The target is an HD domain-containing protein from Chloroflexota.

Target sequence: MPKSNKKSSNKKKPWRKTVKKAMKKATEAEAEQRFGTADPLFNYRWEHVTAVVTLALKLAELTGADAEVVEAAAWLHDVRKDTAANHAREGAKAAHEILPTTDFPKKKIGHVAKVIRSHQGLWRKKPLKDLEAQVLWDADKLAKIGLTSLFHFMPLIVMQGNGRTTPSLIENARSNNKWLPKTVSSMHTEPAKKAAKKRLKRFNKLLKNLEAELQGEDLLD

Starting nanobody, numbered sequentially along the chain: EVQLLESGGGEVQPGGSLRLSCAASGFDVSFSELSWYRQAPGKQREWVSHIELFGLTYYAESVKGRFTISRDNAKNTLYLQMSSLRAEDTAVYYCARYTGEDDEPETVWGQGTLVTVKP

Folding the sequences together gives this model.
């Protein structure tokens, strides 16, 4: 008669599902605080994080960065956004609390935490040296440049009660040129440098075309 | 030169309200990341509230629902509207600006304004 080979369950959870769940819960808590519901019409934080994960994994493939470190860091990088200016430091602490409970390689956890700790800011003068930190930085900042970032921010602005007309939404988006060129100059990896320049150009061209359409200037062509 | 000047502190009864102001010069508050911090006697400075570049607001758990951060672009001023004040809110309140220019956040602080909630 066959014996059961089932032993007491190992309590190690799948790491990817665990970090995704932790981040989703953090976005729901943020939405509850901000909009009175865990299920807002548009979940900006979740859209941002998932875009960053996609970009970070592609950059890791192009640069040879450790995809495991990069993906874990990308999922967790905003998990403590509730701590505002401390969110990079607190996110690094969260990586040390969450990842040991999972099947994530324990030897890489410190690296994930360091990558998260160094992602803070919109631009920087001193380049990061660690490749995985460069990849997360580049992915996070790329997600804030170009046409996809426009679709992330415009719904958020409206939900906050600030975008009451189409011209005001365009002007709000245009004002990002006060910082976007500095962010573009802060890219580390060659693929991200090229992409950031293209994204900024497309962003400004789109805004110009939208303004022309509102004024009917395209009727004169 | 960047400067921050807090005002609006004073003595209040428990349950009272105050609005703190932080007048800014040398930069535009409308596209800045700005925070309020506080320091009670004998304690470390603690974060209270933050307004992000895109207008997203954040609050420490101890003040959620009682405090509101905002800014007035025409006056170049950051505000903290405090309500339902408690004795533990007694502290010197500081505003702070994060520049986002370096790999280490550089914080410019004001001189602070004292809020005293009577026992």
């Amino acid at each position: 008669m066959p014996k059961s080979n089932k032993k007491s369950s190992n309590k190690k959870k799948p790491w990817r599902k665990t970090v995704k769940k932790a981040m989703k819960k953090a976005t729901e808590a943020e939405a509850e605080q901000r909009f009175g519901t865990a299920d807002p019409l548009f979940n900006y934080r979740w859209e941002h994080v998932t875009a960053v994960v996609t970009l970070a994994l592609k950059l890791a493939e192009l640069t040879g960065a450790d995809a495991e470190v990069v993906e874990a860091a990308a999922w967790l990088h905003d998990v403590r956004k509730d701590t505002a200016a401390n969110h990079a430091r607190e996110g690094a602490k969260a990586a040390h609390e969450i990842l040991p409970t999972t099947d994530f390689p324990k030897k890489k956890i410190g690296h994930v935490a360091k990558v998260i700790r160094s992602h803070q800011g919109l631009w920087r003068k001193k380049p990061l040296k660690d490749l995985e930190a460069q990849v997360l930085w580049d992915a996070d900042k790329l997600a804030k440049i170009g046409l996809t970032s426009l679709f992330h921010f415009m719904p958020l602005i409206v939900m906050q009660g600030n975008g009451r007309t189409t011209p005001s939404l365009i002007e709000n988006a245009r004002s990002n040129n006060k910082w976007l060129p500095k962010t573009v100059s802060s890219m580390h990896t060659e693929p991200a440098k090229k992409a950031a320049k293209k994204r900024l150009k497309r962003f400004n061209k789109l805004l110009k075309n939208l303004e022309a359409e509102l004024q009917g200037e395209d009727l004169l062509d | 030169e960047v400067q921050l000047l807090e005002s609006g502190g004073g003595e209040v009864q428990p349950g009272g309200s105050l609005r703190l102001s932080c007048a800014a010069s040398g930069f535009d508050v409308s596209f800045s990341e700005l925070s309020w911090y506080r320091q009670a006697p004998g304690k470390q400075r603690e974060w209270v509230s933050h307004i992000e570049l895109f207008g997203l607001t954040y609050y420490a758990e101890s003040v959620k629902g009682r405090f509101t951060i905002s800014r007035d672009n025409a006056k170049n001023t950051l505000y903290l509207q405090m309500s339902s004040l408690r004795a533990e809110d007694t502290a010197v309140y500081y505003c702070a600006r994060y520049t986002g220019e370096d790999d280490e956040p550089e914080t410019v602080w004001g001189q602070g304004t004292l809020v005293t909630v009577k026992p």

All structures and binding outcomes here are computed, and none comes from a measurement.

The first candidate makes Glu52Trp and Leu53Tyr in CDR2 of the starting nanobody, our initial template. Glu52 forms a salt bridge with target Lys81, and Leu53 rests against target Leu122 and Trp179. Should these mutations be made, predicted recognition of the target deteriorates sharply. No reliable complex emerges. Losing the charge pair and crowding in two larger rings could both contribute.

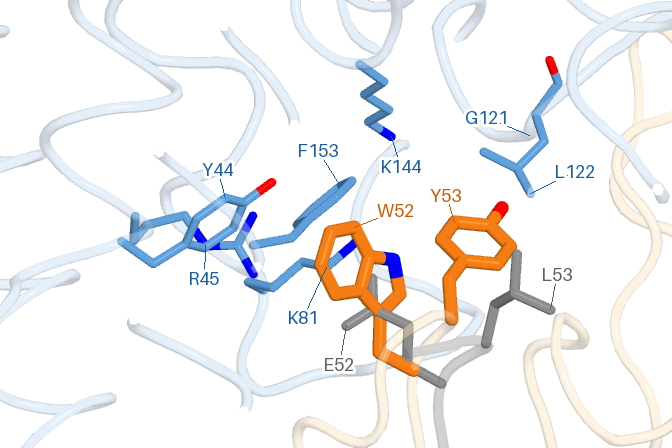
Glu52Trp and Leu53Tyr, with old side chains gray, new ones orange, and target residues including Lys81 and Leu122 blue. Each close-up shows one of several predicted models, with close polar atoms joined by dashes; the text counts only contacts that most of the models share.

Next come Phe54Tyr and Leu56Asn, also in CDR2. Phe54 lies against target Phe153 and Trp179, and Leu56 against target Arg34, Tyr44 and Leu156. Under these mutations, predicted affinity moves far downward. The binder's placement is uncertain, but both changes bring polar groups to a largely hydrophobic surface, where burying them is probably costly.

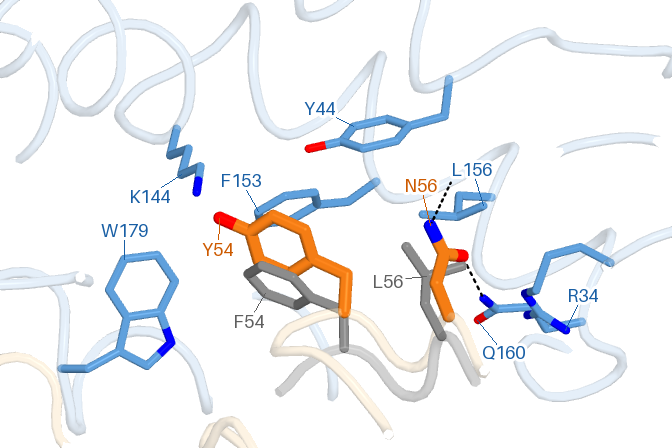
Phe54Tyr and Leu56Asn with target Tyr44, Phe153, Leu156 and Trp179.

Leu56Phe and Thr57Asn alter the same leucine and its neighbor, which has a backbone hydrogen bond with target Arg34. If we introduce them, we expect looser binding. The model offers no dependable new contacts. A rigid ring may fit less easily than leucine, or the loop may miss threonine's branched shape.

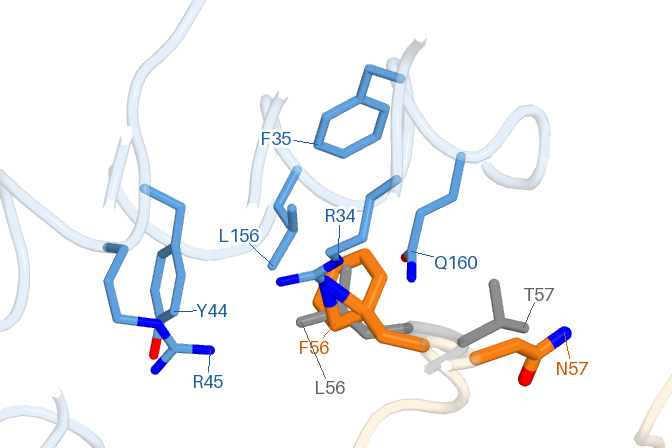
Leu56Phe and Thr57Asn with target Arg34, Tyr44 and Leu156.

Phe31Tyr changes a CDR1 residue touching target Ser175 and Lys178, while Leu56Ile reshapes the side chain beside target Tyr44 and Leu156. With this pair, the nanobody is predicted to bind much more loosely. It finds no convincing position on the target. Both mutations are conservative, which suggests that at least one site is sensitive to small differences.

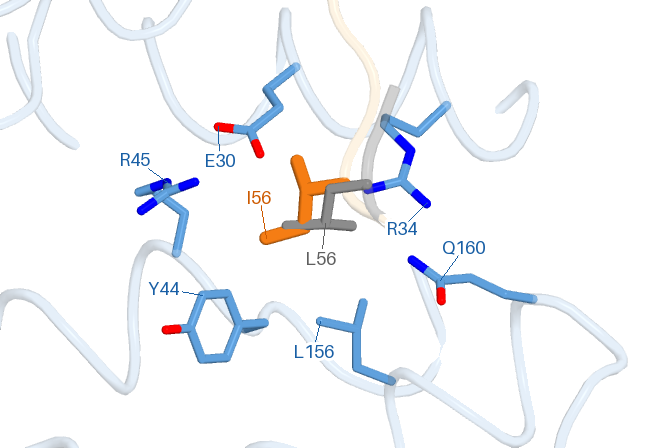
Leu56Ile with target Arg34, Tyr44 and Leu156.

Leu53Arg and Leu56Arg replace the leucines that meet the target around Leu122 and Leu156, respectively. According to the prediction, they make the binder far worse at holding the target. The bound arrangement is unresolved. Arginine likely suits these nonpolar contacts poorly, and at binder position 56 it may also be repelled by target Arg34.

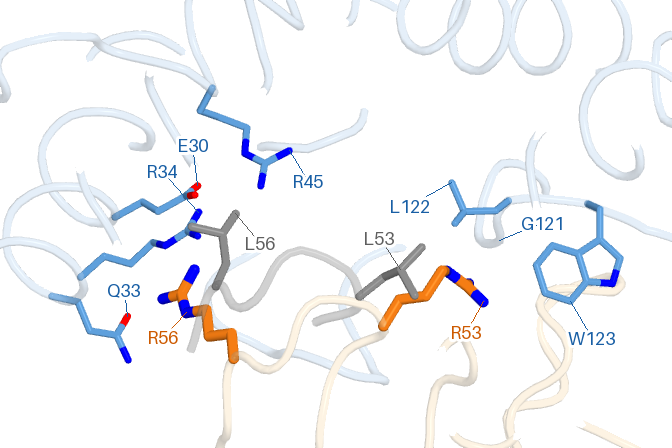
Leu53Arg and Leu56Arg with target Arg34, Arg45 and Leu122.

Thr57Glu changes the residue bonded to target Arg34, and Glu101Val changes a CDR3 residue that only grazes target Trp123 and Lys125. The computed ranking places this candidate far below the template. There is no trustworthy complex to explain why, though removing an acid near a lysine-rich target loop could weaken electrostatic attraction.

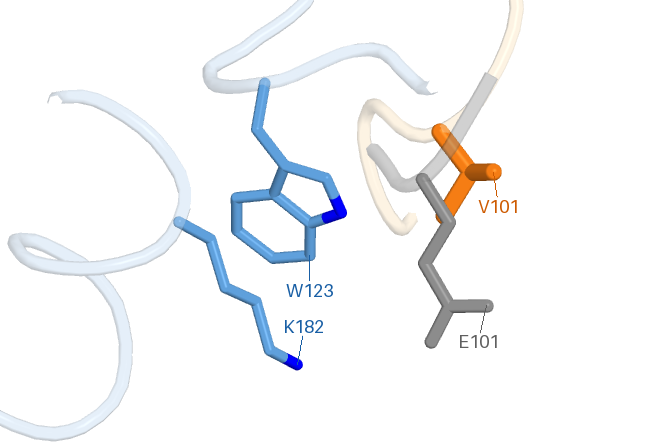
Glu101Val, overlaid on the template's pose, with target Trp123 and Lys182.

Phe31Gln, Tyr58Asn and Thr99Phe span all three binding loops. Phe31 contacts target Ser175 and Lys178, and Thr99 brushes target Trp123. Tyr58 hydrogen bonds to target Arg45 and lies against target Lys81, Asp82 and Ala84. Should all three be made, recognition is expected to deteriorate greatly. The docking is ambiguous. Losing the broad contact of Tyr58 is a plausible cause, but its effect cannot be separated from the others.

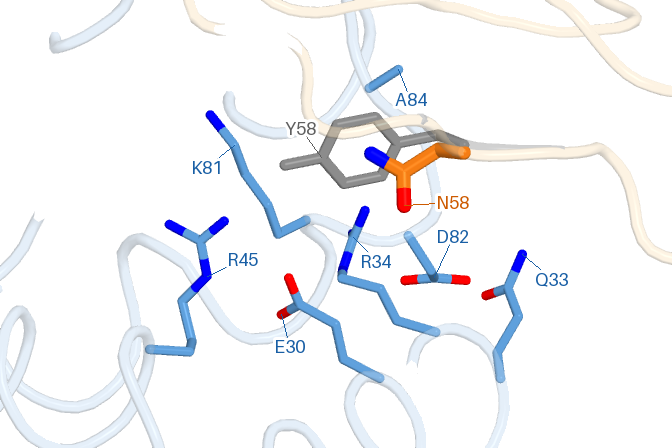
Tyr58Asn, overlaid on the template's pose, with target Arg45, Lys81, Asp82 and Ala84.

Gly100Met, Glu101Ile and Asp103Tyr all fall in CDR3. Gly100 skims target Leu122 and Trp123, and Glu101 skims target Trp123 and Lys125. Asp103 makes a salt bridge with target Arg124 and touches target Lys126. Under these mutations, modelled affinity drops steeply. No clear binding mode appears. Exchanging two acids for bulky uncharged residues probably mismatches this basic stretch of the target.

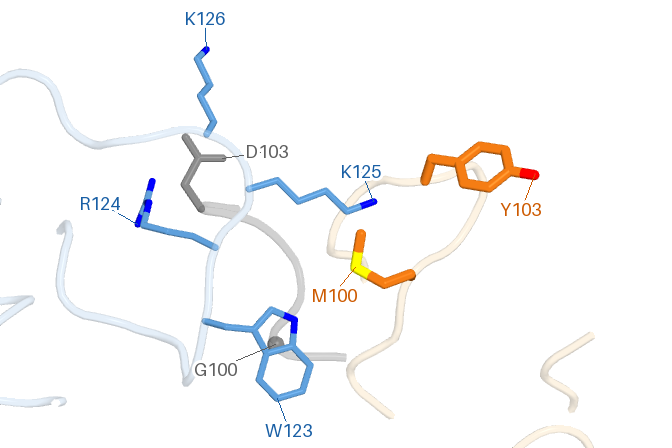
Gly100Met and Asp103Tyr, overlaid on the template's pose, with target Trp123 through Lys126.

Gly100Asn, Asp102Thr and Asp103Glu revisit that loop, where Asp102, like Gly100, makes only glancing contact, in its case with target Trp123 and Arg124. If we introduce them, the prediction shows tighter binding. Asn100 hydrogen bonds to the backbone of target Gln120, Thr102 has no stable partner, and Glu103 still touches target Lys126 but lacks the Arg124 bridge. Binder Phe54 gains target Lys144, while His50 and Tyr58 lose target Ala84 and Leu53 loses target Trp179. The new hydrogen bond may help outweigh these losses. This candidate becomes the template.

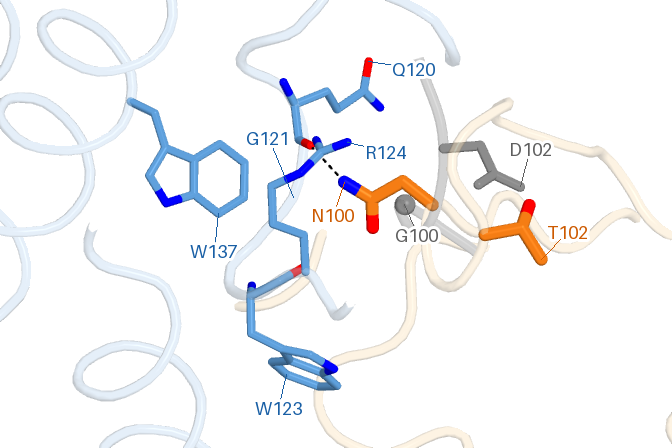
Gly100Asn and Asp102Thr, with the earlier binder overlaid on the new pose, beside target Gln120, Trp123 and Arg124.

Phe31Tyr and Phe54Thr follow. In this template, Phe31 touches target Lys178 and Trp179, and Phe54 sits among target Leu122, Lys144, Phe153 and Trp179. The calculation places the pair below the template. Tyr31 keeps only target Lys178, and Thr54 only target Phe153. The binder shifts, gaining contact with target Ala84 and Ala85 but losing target Asp82 and the bond to Gln120. Reduced hydrophobic coverage around target Trp179 is a likely cost.

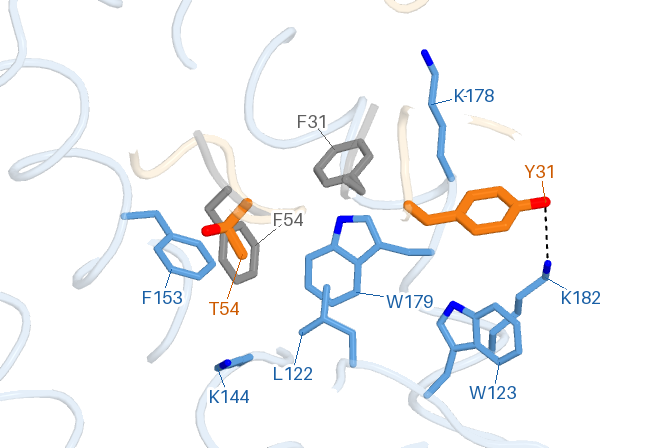
Phe31Tyr and Phe54Thr with target Phe153, Lys178 and Trp179.

Phe54Tyr, Leu56Thr and Glu103Asp change the ring beside target Phe153, the leucine against target Arg34 and Leu156, and the acid touching target Lys126. As for this combination, it is predicted to bind far more loosely. Its orientation cannot be assigned reliably. As with Phe54Tyr and Leu56Asn, added polarity in CDR2 is the main suspect.

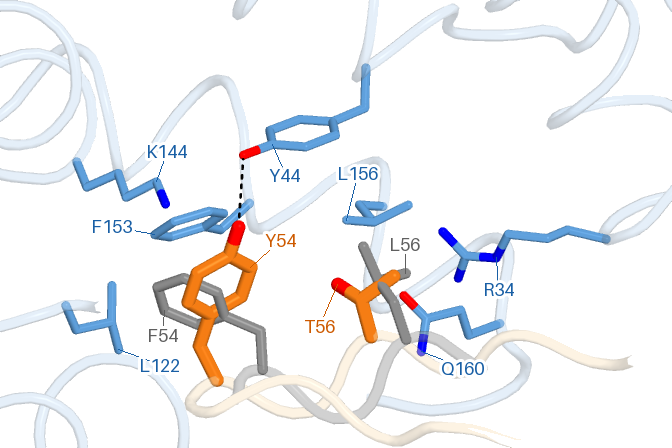
Phe54Tyr and Leu56Thr with target Arg34, Phe153 and Leu156.

Phe31Ile replaces the ring against target Lys178 and Trp179, and Asn100Phe replaces the residue bonded to target Gln120. According to the prediction, they make the binder far better at holding the target. Ile31 retains target Lys178, and Phe100 spreads across target Ala85, Gln120 and Gly121. Binder Ser30 gains a hydrogen bond to target Lys178, while His50 and Leu53 recover target Ala84 and Trp179, respectively, and Tyr58 leaves target Asp82. Burying the new ring plausibly offers more than the lost hydrogen bond, although either mutation may contribute. Both enter the template.

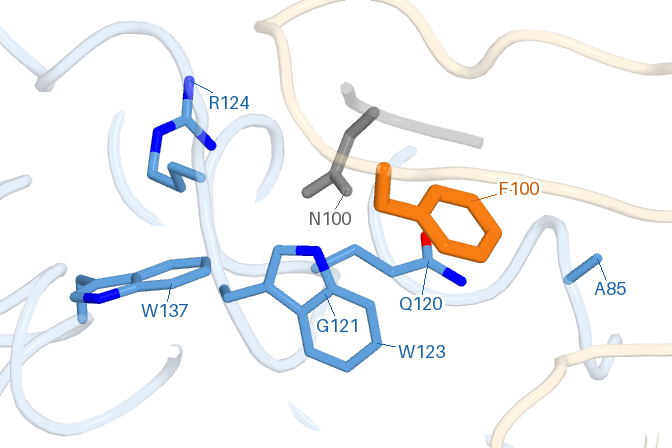
Asn100Phe with target Ala85, Gln120 and Gly121.

The next candidate carries Phe54Pro, Glu101Asn and Thr102Asp. Phe54 contacts target Phe153 and Trp179, and Thr102 scarcely reaches target Arg124. Glu101 is now closely engaged, with a hydrogen bond to target Trp123, a salt bridge to target Lys125 and backbone bonds to target Lys125 and Lys126. Should these mutations be made, predicted recognition continues essentially unaltered. Pro54 meets target Phe153 and Leu156, and Ile31 reaches target Trp123 and Trp179. Asn101 keeps only faint contacts, but Asp102 forms a salt bridge with target Lys126. Gains and losses seem to cancel, with proline preserving a nonpolar contact. The template stays.

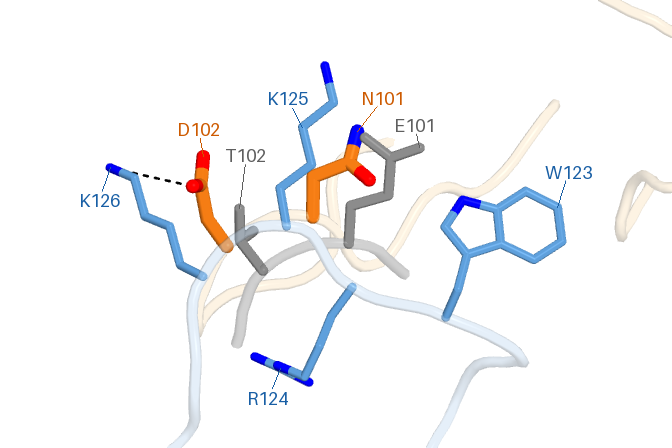
Glu101Asn and Thr102Asp with target Trp123 through Lys126.

Ile31Glu, Leu56Phe and Thr57Trp come next. Ile31 touches target Lys178, Leu56 nestles against target Arg34, Tyr44 and Leu156, and Thr57 has its backbone bond with target Arg34. Under these mutations, computed affinity moves far downward. Those contacts all persist, and Glu31 adds a salt bridge to target Lys182 while Trp57 reaches target Gln160. However, binder Asp28 and Ser30 lose their salt bridge and hydrogen bond to target Lys178. That loss, or strain from larger CDR2 residues, may outweigh the additions.

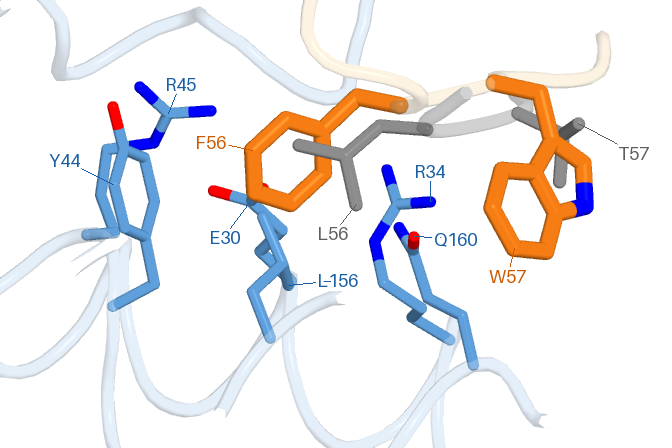
Leu56Phe and Thr57Trp with target Arg34, Tyr44, Leu156 and Gln160.

Phe54Ser and Leu56Glu replace the residues covering target Phe153, Trp179, Arg34, Tyr44 and Leu156. If we introduce them, we expect much looser binding. The model settles on no credible complex. A small hydroxyl and a carboxylate probably cannot replace the hydrophobic packing, even with target Arg34 nearby.

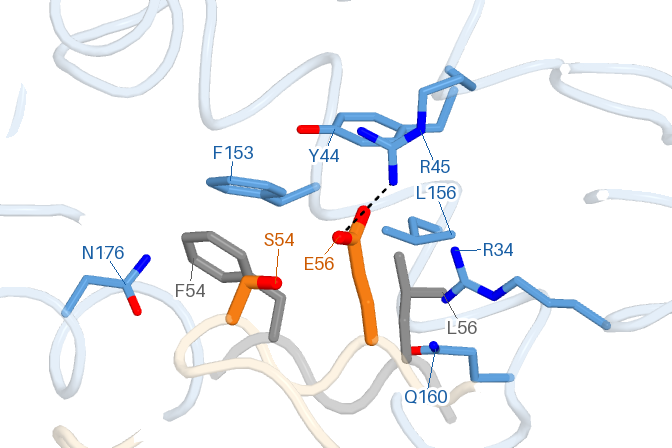
Phe54Ser and Leu56Glu with target Arg34, Tyr44, Phe153 and Leu156.

Tyr98Thr and Glu103Asp return to CDR3, where Tyr98 leans on target Ala85 and Glu103 hardly contacts target Arg124 and Leu128. The computed ranking places this candidate above the template. Thr98 has no persistent target contact, but Asp103 forms salt bridges with target Arg124 and Lys126, and binder Thr102 gains a backbone hydrogen bond with target Arg124. The shorter acid appears to position its charge better, though the smaller residue at 98 may also help the loop settle. Both mutations are kept.

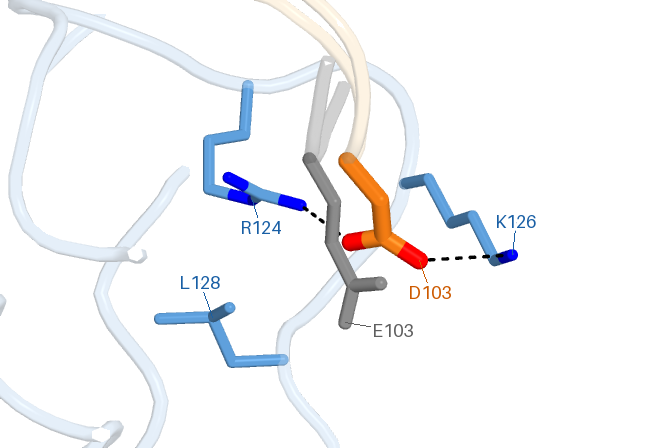
Glu103Asp with target Arg124, Lys126 and Leu128.

This last candidate is the best of the series, with a confidently modelled interface and a predicted rank far above the start. It differs from the start by Phe31Ile, Tyr98Thr, Gly100Phe and Asp102Thr, with position 103 back at aspartate.

Final sequence: EVQLLESGGGEVQPGGSLRLSCAASGFDVSISELSWYRQAPGKQREWVSHIELFGLTYYAESVKGRFTISRDNAKNTLYLQMSSLRAEDTAVYYCARTTFETDEPETVWGQGTLVTVKP

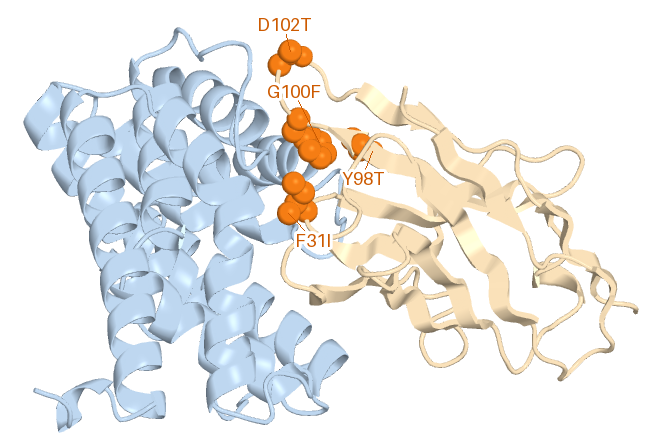
The whole final complex, with the target pale blue, the binder pale orange and side chains that differ from the start as orange spheres.

The predictions favor a binder with a nonpolar CDR2 center: Leu53 against target Leu122 and Trp179, Phe54 against target Phe153 and Trp179, and Leu56 against target Arg34 and Leu156. Proline at 54 is tolerated in one combination, whereas every candidate that replaces Leu56 ranks lower. Around this center, the favored design keeps polar links from binder Glu52, Thr57 and Tyr58 to target Lys81, Arg34 and Arg45, respectively. In CDR1, Asp28, Ser30 and Ile31 engage target Lys178.

In CDR3, the predictions favor an aromatic ring at 100 against target Ala85, Gln120 and Gly121, with Glu101 and Asp103 facing the target's basic run from Arg124 to Lys126. They disfavor polar or charged replacements in the CDR2 center, larger rings in that loop, and hydrophobic replacements for the CDR3 acids. Because every candidate changes several residues, these preferences are inferred from combinations, and none is established for a single mutation.